Target, a bacterial FKBP-type peptidyl-prolyl cis-trans isomerase: MTTNPSGLQFEDTEVGTGLEAKAGQRVTVHYTGWLFKNGNKGKKFDSSKDRGDPFRFALGGGEVIRGWDEGVQGMKVGGTRMLVIPADMGYGARGAGGVIPPNATLLFEVELLSV

Starting binder, a nanobody (VHH), numbered sequentially along the chain: QVQLQESGGGLVQAGGSLRLSCAASGGISRLKSMAWFRQAPGKAREFAAGITIRGGDTDYEDSVKGRFTISRDNAKNTMYLQMNSLKPEDTAVYYCAALRLLLPGLQRYPDAWDYWGKGTQVTVSS

Modelled complex:
């Protein structure tokens, strides 16, 4: 895993062959998200694949958690990246709706489908 | 503070249509998405449809897909839900909700949403 100065960790499990995702682009992904506890994959809280609906957002636009805005940049279409997102780049001390506990580290698997 | 006001609910026969509106006011420049949730008698509040403000991307719960259409008028800061081919199972209080952030993995969970309207009743008679 590569660790950025922000504390975001990532690793490409598949490097894509297509266009590179850059800030300002509208990107489409599939993802799966888990709680990340003690260096291990914890409870899955969601997957876009379970719904069959890819997720789209403006990369770098502040539409998503900071870990995604930073972590998806530089992926290439067709690639898959694991993101370990510290709480301050995710849902912070408040968590989210009883699904994400306070101060949770998150693990995401993100597949870049298009830019 | 963001305030959400629903309107357009009422009584309608099965097979009929209604259009719900949700007017947003207050500090709305930070909103990234809006959604309709619904709560049937004796049931938990459930996601029905959502829309992103900037890109206009829509998301629908399976039971309403093809019958409901969510839309937004950015100039009026108003979200709409066109509900066609209504069924008795659609009877619920419909709530407008808004978020300051798209929440990957959480957009269908009511407890993750920042702002809520008071709701509008939709009753579909058989």
């Amino acid at each position: 895993m590569t660790t950025n100065p922000s504390g975001l960790q990532f690793e490409d499990t598949e490097v894509g062959t297509g266009l590179e995702a850059k800030a300002g682009q509208r990107v489409t992904v599939h993802y799966t998200g888990w709680l990340f506890k003690n260096g291990n994959k914890g409870k899955k809280f969601d997957s876009s694949k379970d719904r069959g609906d890819p997720f789209r957002f403006a990369l770098g636009g502040g539409e998503v958690i900071r870990g995604w805005d930073e972590g998806v940049q530089g992926m290439k279409v067709g690639g898959t990246r694991m993101l370990v997102i510290p709480a301050d780049m995710g849902y912070g001390a408040r968590g989210a709706g009883g699904v994400i506990p306070p101060n949770a580290t998150l693990l995401f698997e993100v597949e870049l489908l298009s830019v | 503070q963001v305030q959400l006001q629903e309107s357009g609910g009422g009584l309608v026969q099965a097979g009929g249509s209604l259009r719900l509106s949700c007017a947003a006011s207050g500090g709305i420049s930070r909103l990234k998405s809006m959604a309709w949730f619904r709560q049937a008698p004796g049931k938990a509040r459930e996601f029905a449809a959502g829309i992103t403000i900037r890109g206009g991307d829509t998301d629908y719960e399976d039971s309403v897909k093809g019958r409901f259409t969510i839309s937004r008028d950015n100039a009026k800061n108003t979200m709409y839900l066109q509900m066609n081919s209504l069924k008795p199972e659609d009877t619920a209080v419909y709530y407008c909700a808004a978020l300051r952030l798209l929440l990957p993995g959480l957009q269908r969970y009511p407890d993750a949403w920042d702002y809520w309207g008071k709701g509008t009743q939709v009753t579909v008679s058989s």

The site on the target combined aromatic residues on strands (Tyr31, Phe45, Phe55, Phe57) and helices (Trp68, Tyr91) with greasy loop residues (Val64, Ile65, Val99, Ile100). Its charged residues included Arg26, Arg51, Asp53, Arg56, Glu63 and Arg94. Nothing here was measured; every structure and effect was predicted. Each step edited the working design, meaning the best binder so far.

Step 1 tried D57V in CDR2 with R108L/D111I in CDR3. The starting binder had no reliable pose, so the old residues had no known partners. Put simply, D57V/R108L/D111I was predicted to make it stick less tightly. Trading three charges for greasy side chains produced no pose either, leaving no contacts to explain the drop.

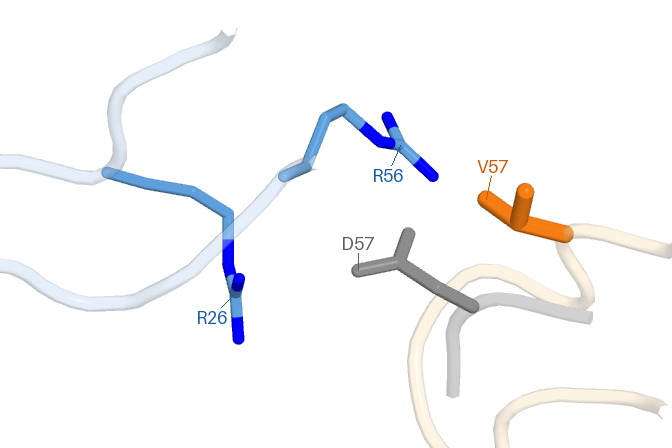
D57V near target Arg26 and Arg56, with the old side chain gray, the new one orange and target residues blue. These views use one predicted model apiece and draw its polar contacts as dashes; some don't hold up in repeat predictions, and the text doesn't count them.

Step 2 tried R30S in CDR1 with I53T/R54G in CDR2, again with no contacts to go on. The prediction flagged this set as probably indistinguishable from the working design. The smaller or more polar residues left the pose unresolved, and the start was retained.

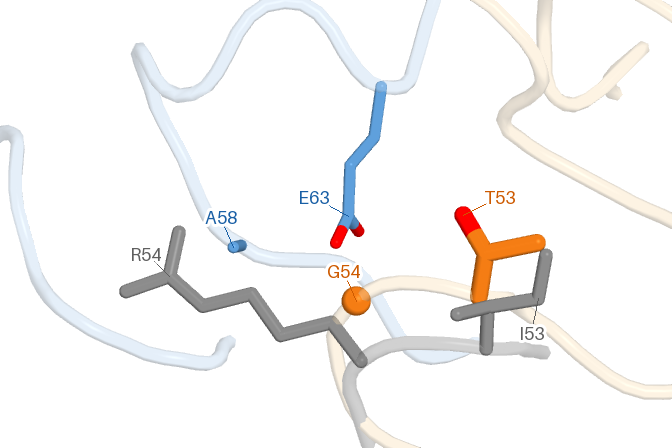
R54G and I53T with target Ala58 and Glu63.

Step 3 tried T52S/D59H, at two CDR2 positions with no established contacts. It seemed from the model that the pair was highly favorable to binding, and it entered the working design. A pose emerged in which His59 hydrogen-bonded to and packed against target Asp53, while Ser52 grazed target Arg26. Replacing an acid that would have repelled Asp53 was a plausible reason, though neither edit was tested alone.

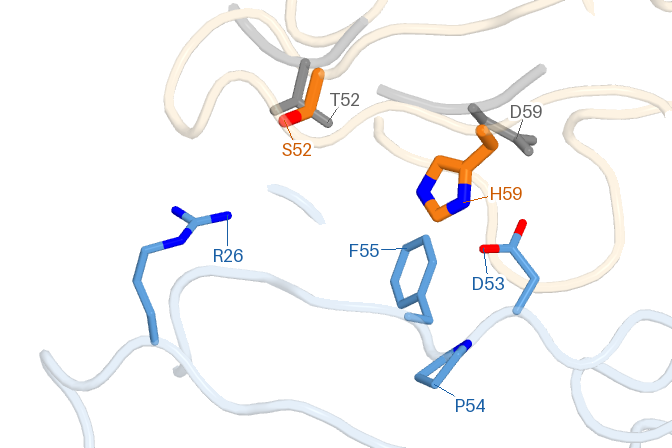
D59H and T52S with target Arg26, Asp53, Pro54 and Phe55.

Step 4 tried R54G/L101I/D111S. Binder Arg54 had rested on target Glu63, close to the like charge of Arg26. In CDR3, Leu101 had touched target Val64, and Asp111 target Gly97. Against the target, the trio made for a better predicted binder and was carried forward. Gly54 only brushed its neighbors, Ile101 reached both Val64 and Ile65, and Ser111 added a hydrogen bond to the Gly97 backbone. Less repulsion, wider packing and the new bond could each have helped, although R54G had brought no evident gain within step 2, before there was a pose.

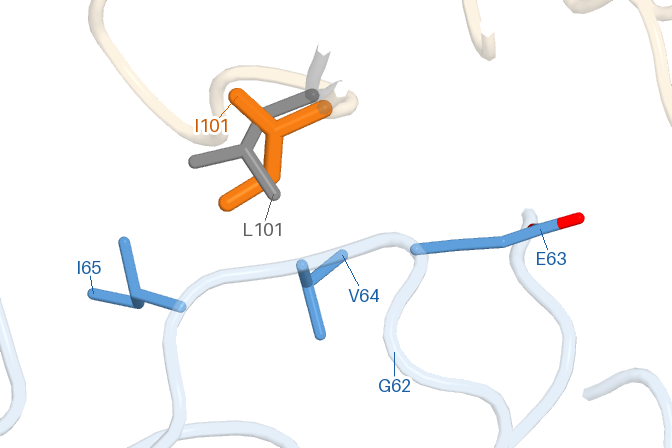
L101I with target Gly62, Glu63, Val64 and Ile65.

Step 5 tried I53V/Q107K/R108H. Binder Ile53 had no lasting contact, and Gln107 skimmed target Arg51. Arg108 lay against that same arginine, despite their like charges, and formed a salt bridge with target Asp53. Assuming the binder acquired these edits, the complex was expected to be far less stable. No dependable pose remained to show which edit was responsible.

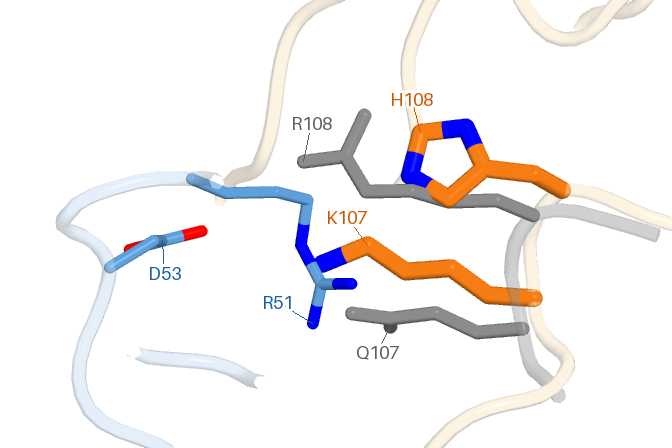
R108H and Q107K with target Arg51 and Asp53.

Step 6 tried P104F/G105L/L106F in CDR3. Pro104 had nestled against target Phe55, Val64 and Trp68, and the Gly105 backbone had hydrogen-bonded to target Tyr31. Leu106 had touched target Phe45, Tyr91, Val99 and Ile100. Put simply, the modelled binder stuck much less tightly, and its pose was lost. Three larger side chains probably overfilled the pocket, and giving up proline and glycine may have reshaped the loop.

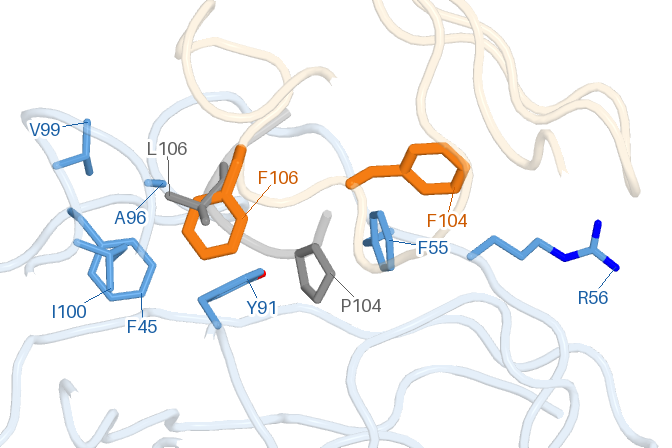
P104F and L106F laid onto the earlier pose, with target Phe45, Phe55, Tyr91, Val99 and Ile100.

Step 7 tried L99H/Q107K/R108H. Binder Leu99 had no persistent contact, while Gln107 and Arg108 sat by target Arg51 as before, Arg108 bridging to Asp53. The prediction flagged this set as probably far tighter, and it joined the working design. Lys107 took over the Asp53 salt bridge, though still near Arg51, and the largely neutral His108 packed on Arg51. Binder Ile101 exchanged target Ile65 for Glu63 and Tyr91, and Pro104 picked up Ile65.

Moving the positive charge may have suited this edge of the site, but step 5 had made the same move from the same parent. The two variants differed only at binder positions 53 and 99, and His99 made no stable contact, so the contacts did not explain the opposite outcomes.

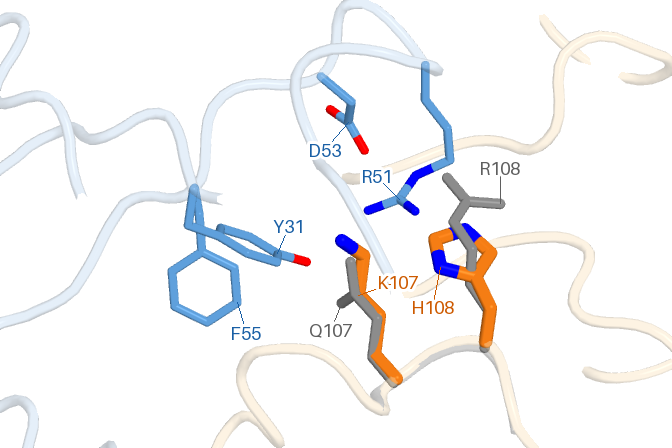
R108H and Q107K with target Tyr31, Arg51, Asp53 and Phe55.

Step 8 tried S52D/G55N/Y109L. Binder Ser52 had grazed target Arg26, and Gly55 both Arg26 and Glu63. Tyr109 had hydrogen-bonded to the target's Phe45 backbone and leaned on Val99. The edits seemed strongly unfavorable to predicted binding. Asp52 found no partner, Asn55 packed on Arg26, and Leu109 kept Val99 but lost the hydrogen bond. Binder Asp57 also lost its salt bridge to Arg26, Pro104 lost Ile65 and Leu106 lost Val99, suggesting that both loops had been unsettled.

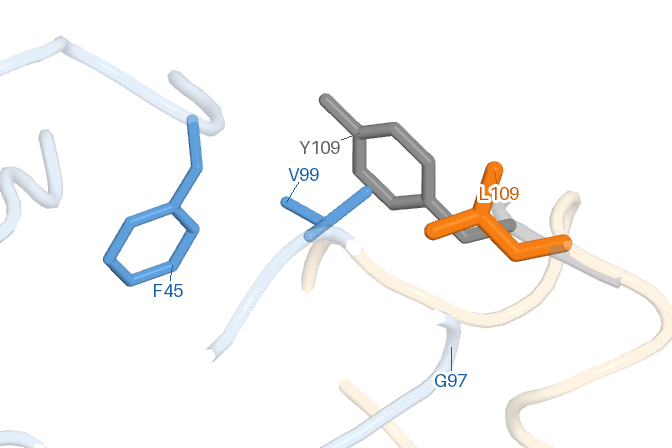
Y109L with target Phe45, Gly97 and Val99.

Step 9 tried I101L/Y109L/S111D. Ile101 had touched target Glu63, Val64 and Tyr91, while Tyr109 and Ser111 bonded to the target backbone at Phe45 and Gly97. Against the target, this made for a much worse binder in the model. Leu101 retained only Val64, and Leu109 and Asp111 touched Gly97 with neither bond. Binder Pro104 and Gly105 gained contacts with target Tyr31 and Asp46, respectively, but Pro104 lost Ile65 and its backbone bond to Tyr91. The missing hydrogen bonds and thinner packing likely outweighed those gains.

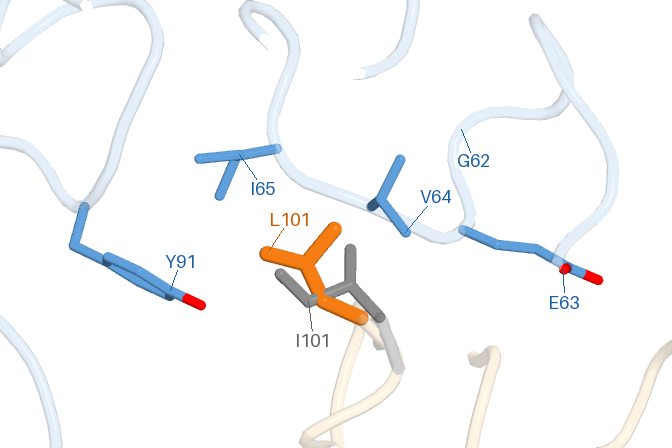
I101L with target Gly62, Glu63, Val64, Ile65 and Tyr91.

Step 10 tried S52G/D57W/P104E. Ser52 had lightly touched target Arg26, Asp57 had paired with target Arg26 and Arg56, and Pro104 had sat in the hydrophobic pocket. With these edits, the complex was expected to be much less stable. No credible pose survived, plausibly because two salt bridges were removed and a charge was introduced among nonpolar side chains.

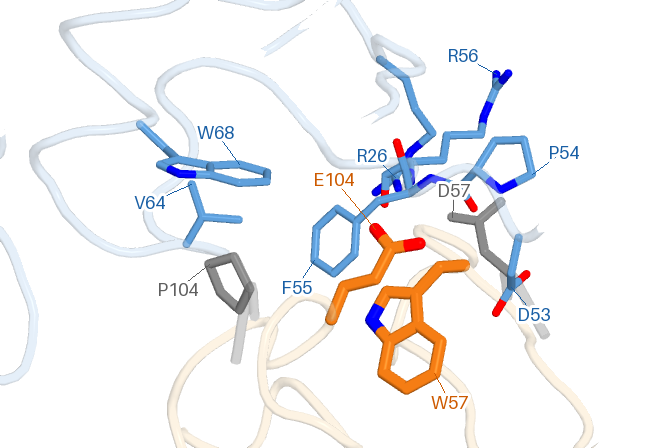
P104E and D57W laid onto the earlier pose, with target Arg26, Phe55, Arg56, Val64 and Trp68.

Step 11 tried S111W/D114L. Ser111 had bonded to the target's Gly97 backbone, and Asp114 had formed a salt bridge with target Arg94. Put simply, the pair was predicted to loosen the binder's grip greatly. Trp111 touched Gly97 without the bond, Leu114 made no lasting contact, and binder Pro104 lost Ile65. This target loop apparently favored polar partners over hydrophobic bulk.

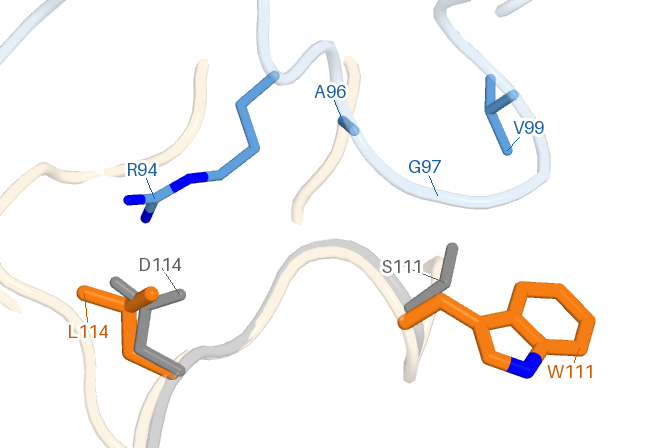
S111W and D114L with target Arg94, Ala96, Gly97 and Val99.

Step 12 tried S52K/Y109F/D114E. The old residues had grazed target Arg26, bonded to the Phe45 backbone and paired with Arg94, respectively. The model flagged the variant as probably far looser than the working design, with no trustworthy pose. Phe109 lacked the tyrosine hydroxyl, Lys52 may have repelled Arg26, and Glu114 kept the charge but changed its reach. Their effects could not be separated.

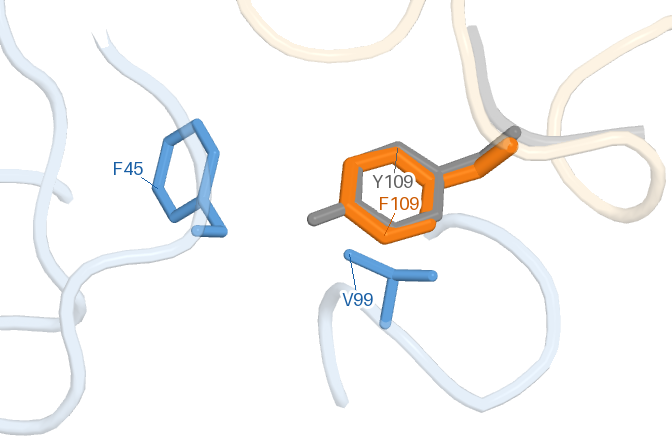
Y109F with target Phe45 and Val99.

Step 13 tried L102M/A112K/D114Y. Leu102 had packed against target Phe55, Phe57, Glu63 and Val64, with a backbone-to-backbone hydrogen bond to Glu63. Ala112 had brushed target Ala96, and Asp114 had paired with Arg94. It seemed that these edits were very unfavorable to computed binding, and the pose dissolved. Methionine may have fitted less snugly than leucine, while removing an acid and adding a base probably suited the Arg94 region poorly.

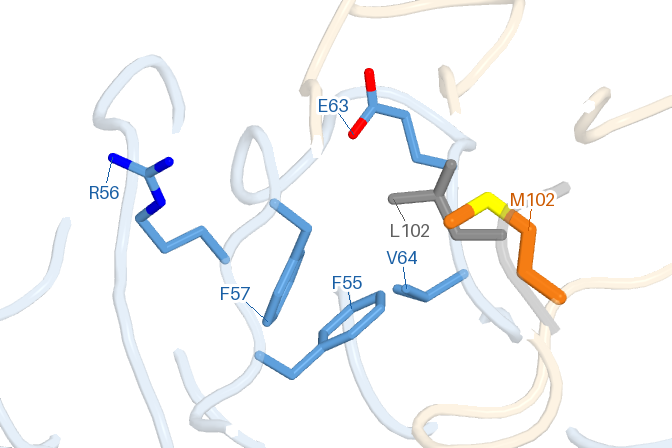
L102M with target Phe55, Arg56, Phe57, Glu63 and Val64.

Step 14 tried R100K/L102F/Y109W. Binder Arg100 had skimmed target Gly62, Leu102 had filled the patch between Phe55 and Val64, and Tyr109 had held Phe45 and Val99. Against the target, the set made for a far worse predicted binder. Lys100 landed near the like charge of target Arg94. Phe102 kept the backbone bond but packed only on Phe55, which binder His59 now also touched. Trp109 kept Val99 and lost the Phe45 bond. The bigger rings apparently fitted less well, with repulsion perhaps adding to the cost.

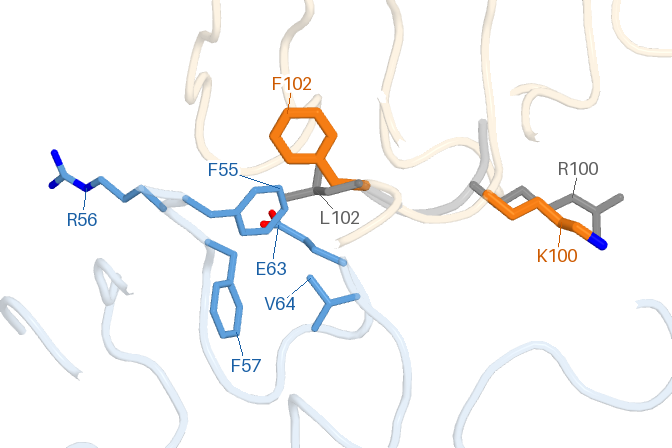
L102F and R100K with target Phe55, Arg56, Phe57, Glu63 and Val64.

Step 15 tried L102M/L106N/S111N. The two leucines had covered the hydrophobic patches around target Phe55 and Phe45, and Ser111 had bonded to Gly97. Assuming the binder took on these edits, the modelled complex was far less stable. It had no reliable pose, and a polar Asn106 facing target Phe45, Val99 and Ile100 was one likely cause.

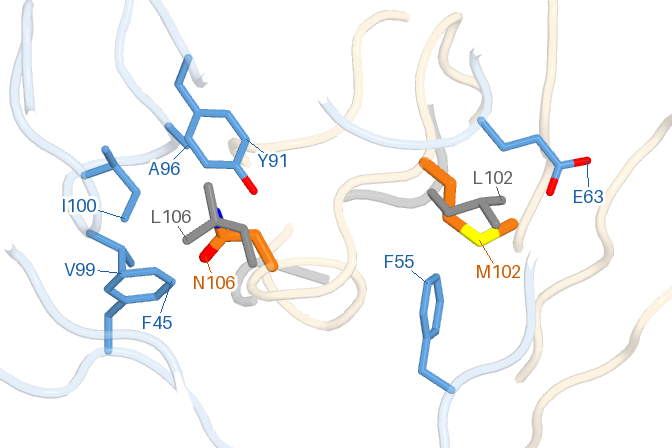
L102M and L106N with target Phe45, Phe55, Glu63, Tyr91, Val99 and Ile100.

Step 16 tried D57T/H59D/Y109L. Asp57 had paired with target Arg26 and Arg56, His59 had bonded to Asp53, and Tyr109 to the Phe45 backbone. Put simply, the binder was predicted to stick far less tightly. The pose disappeared, perhaps because all three polar anchors were altered and an acid again faced Asp53.

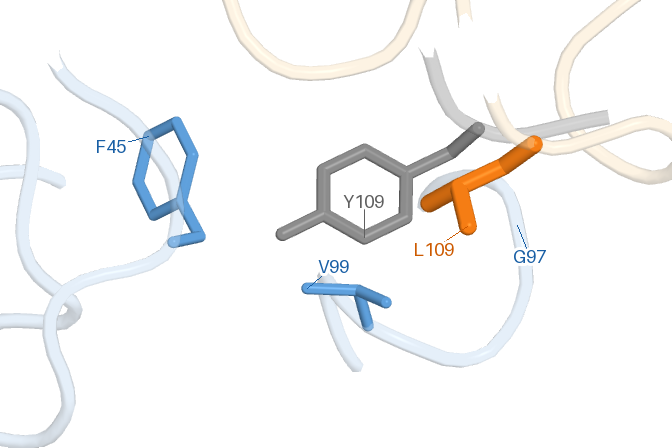
Y109L with target Phe45, Gly97 and Val99.

The best design overall came from step 7. It carried T52S/R54G/D59H/L99H/L101I/Q107K/R108H/D111S and was predicted to bind far better than the start, with a confidently modelled interface.

Final binder: QVQLQESGGGLVQAGGSLRLSCAASGGISRLKSMAWFRQAPGKAREFAAGISIGGGDTHYEDSVKGRFTISRDNAKNTMYLQMNSLKPEDTAVYYCAAHRILLPGLKHYPSAWDYWGKGTQVTVSS

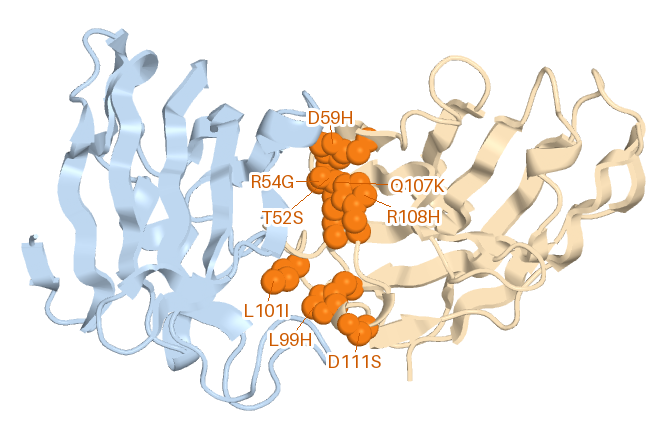
The final complex, with the target pale blue, the binder pale orange and the side chains that differ from the start as orange spheres.

Since edits always came in groups, the preferences at single positions were inferences. The predictions favored a CDR3 with medium-sized hydrophobic side chains in the pocket: Ile101 against target Val64 and Tyr91, Leu102 against Phe55 and Phe57, Pro104 against Ile65 and Trp68, and Leu106 against Phe45, Val99 and Ile100, with Gly105 between the last two.

Around the rim, they favored matched polar partners. Binder Asp57 faced target Arg26 and Arg56, and binder Asp114 faced Arg94. Binder His59 and Lys107 met target Asp53, and His108 lay on Arg51, though the 107/108 pair paid off only alongside His99 and Ile53 in the binder. Hydroxyl-bearing Tyr109 and Ser111 reached the target backbone at Phe45 and Gly97, and small residues at binder positions 52 and 54 suited the area by Arg26.

The predictions argued against larger rings or polar side chains in the pocket, an acid at binder position 59, and any swap that gave up the rim's salt bridges or its hydrogen bonds to the target backbone.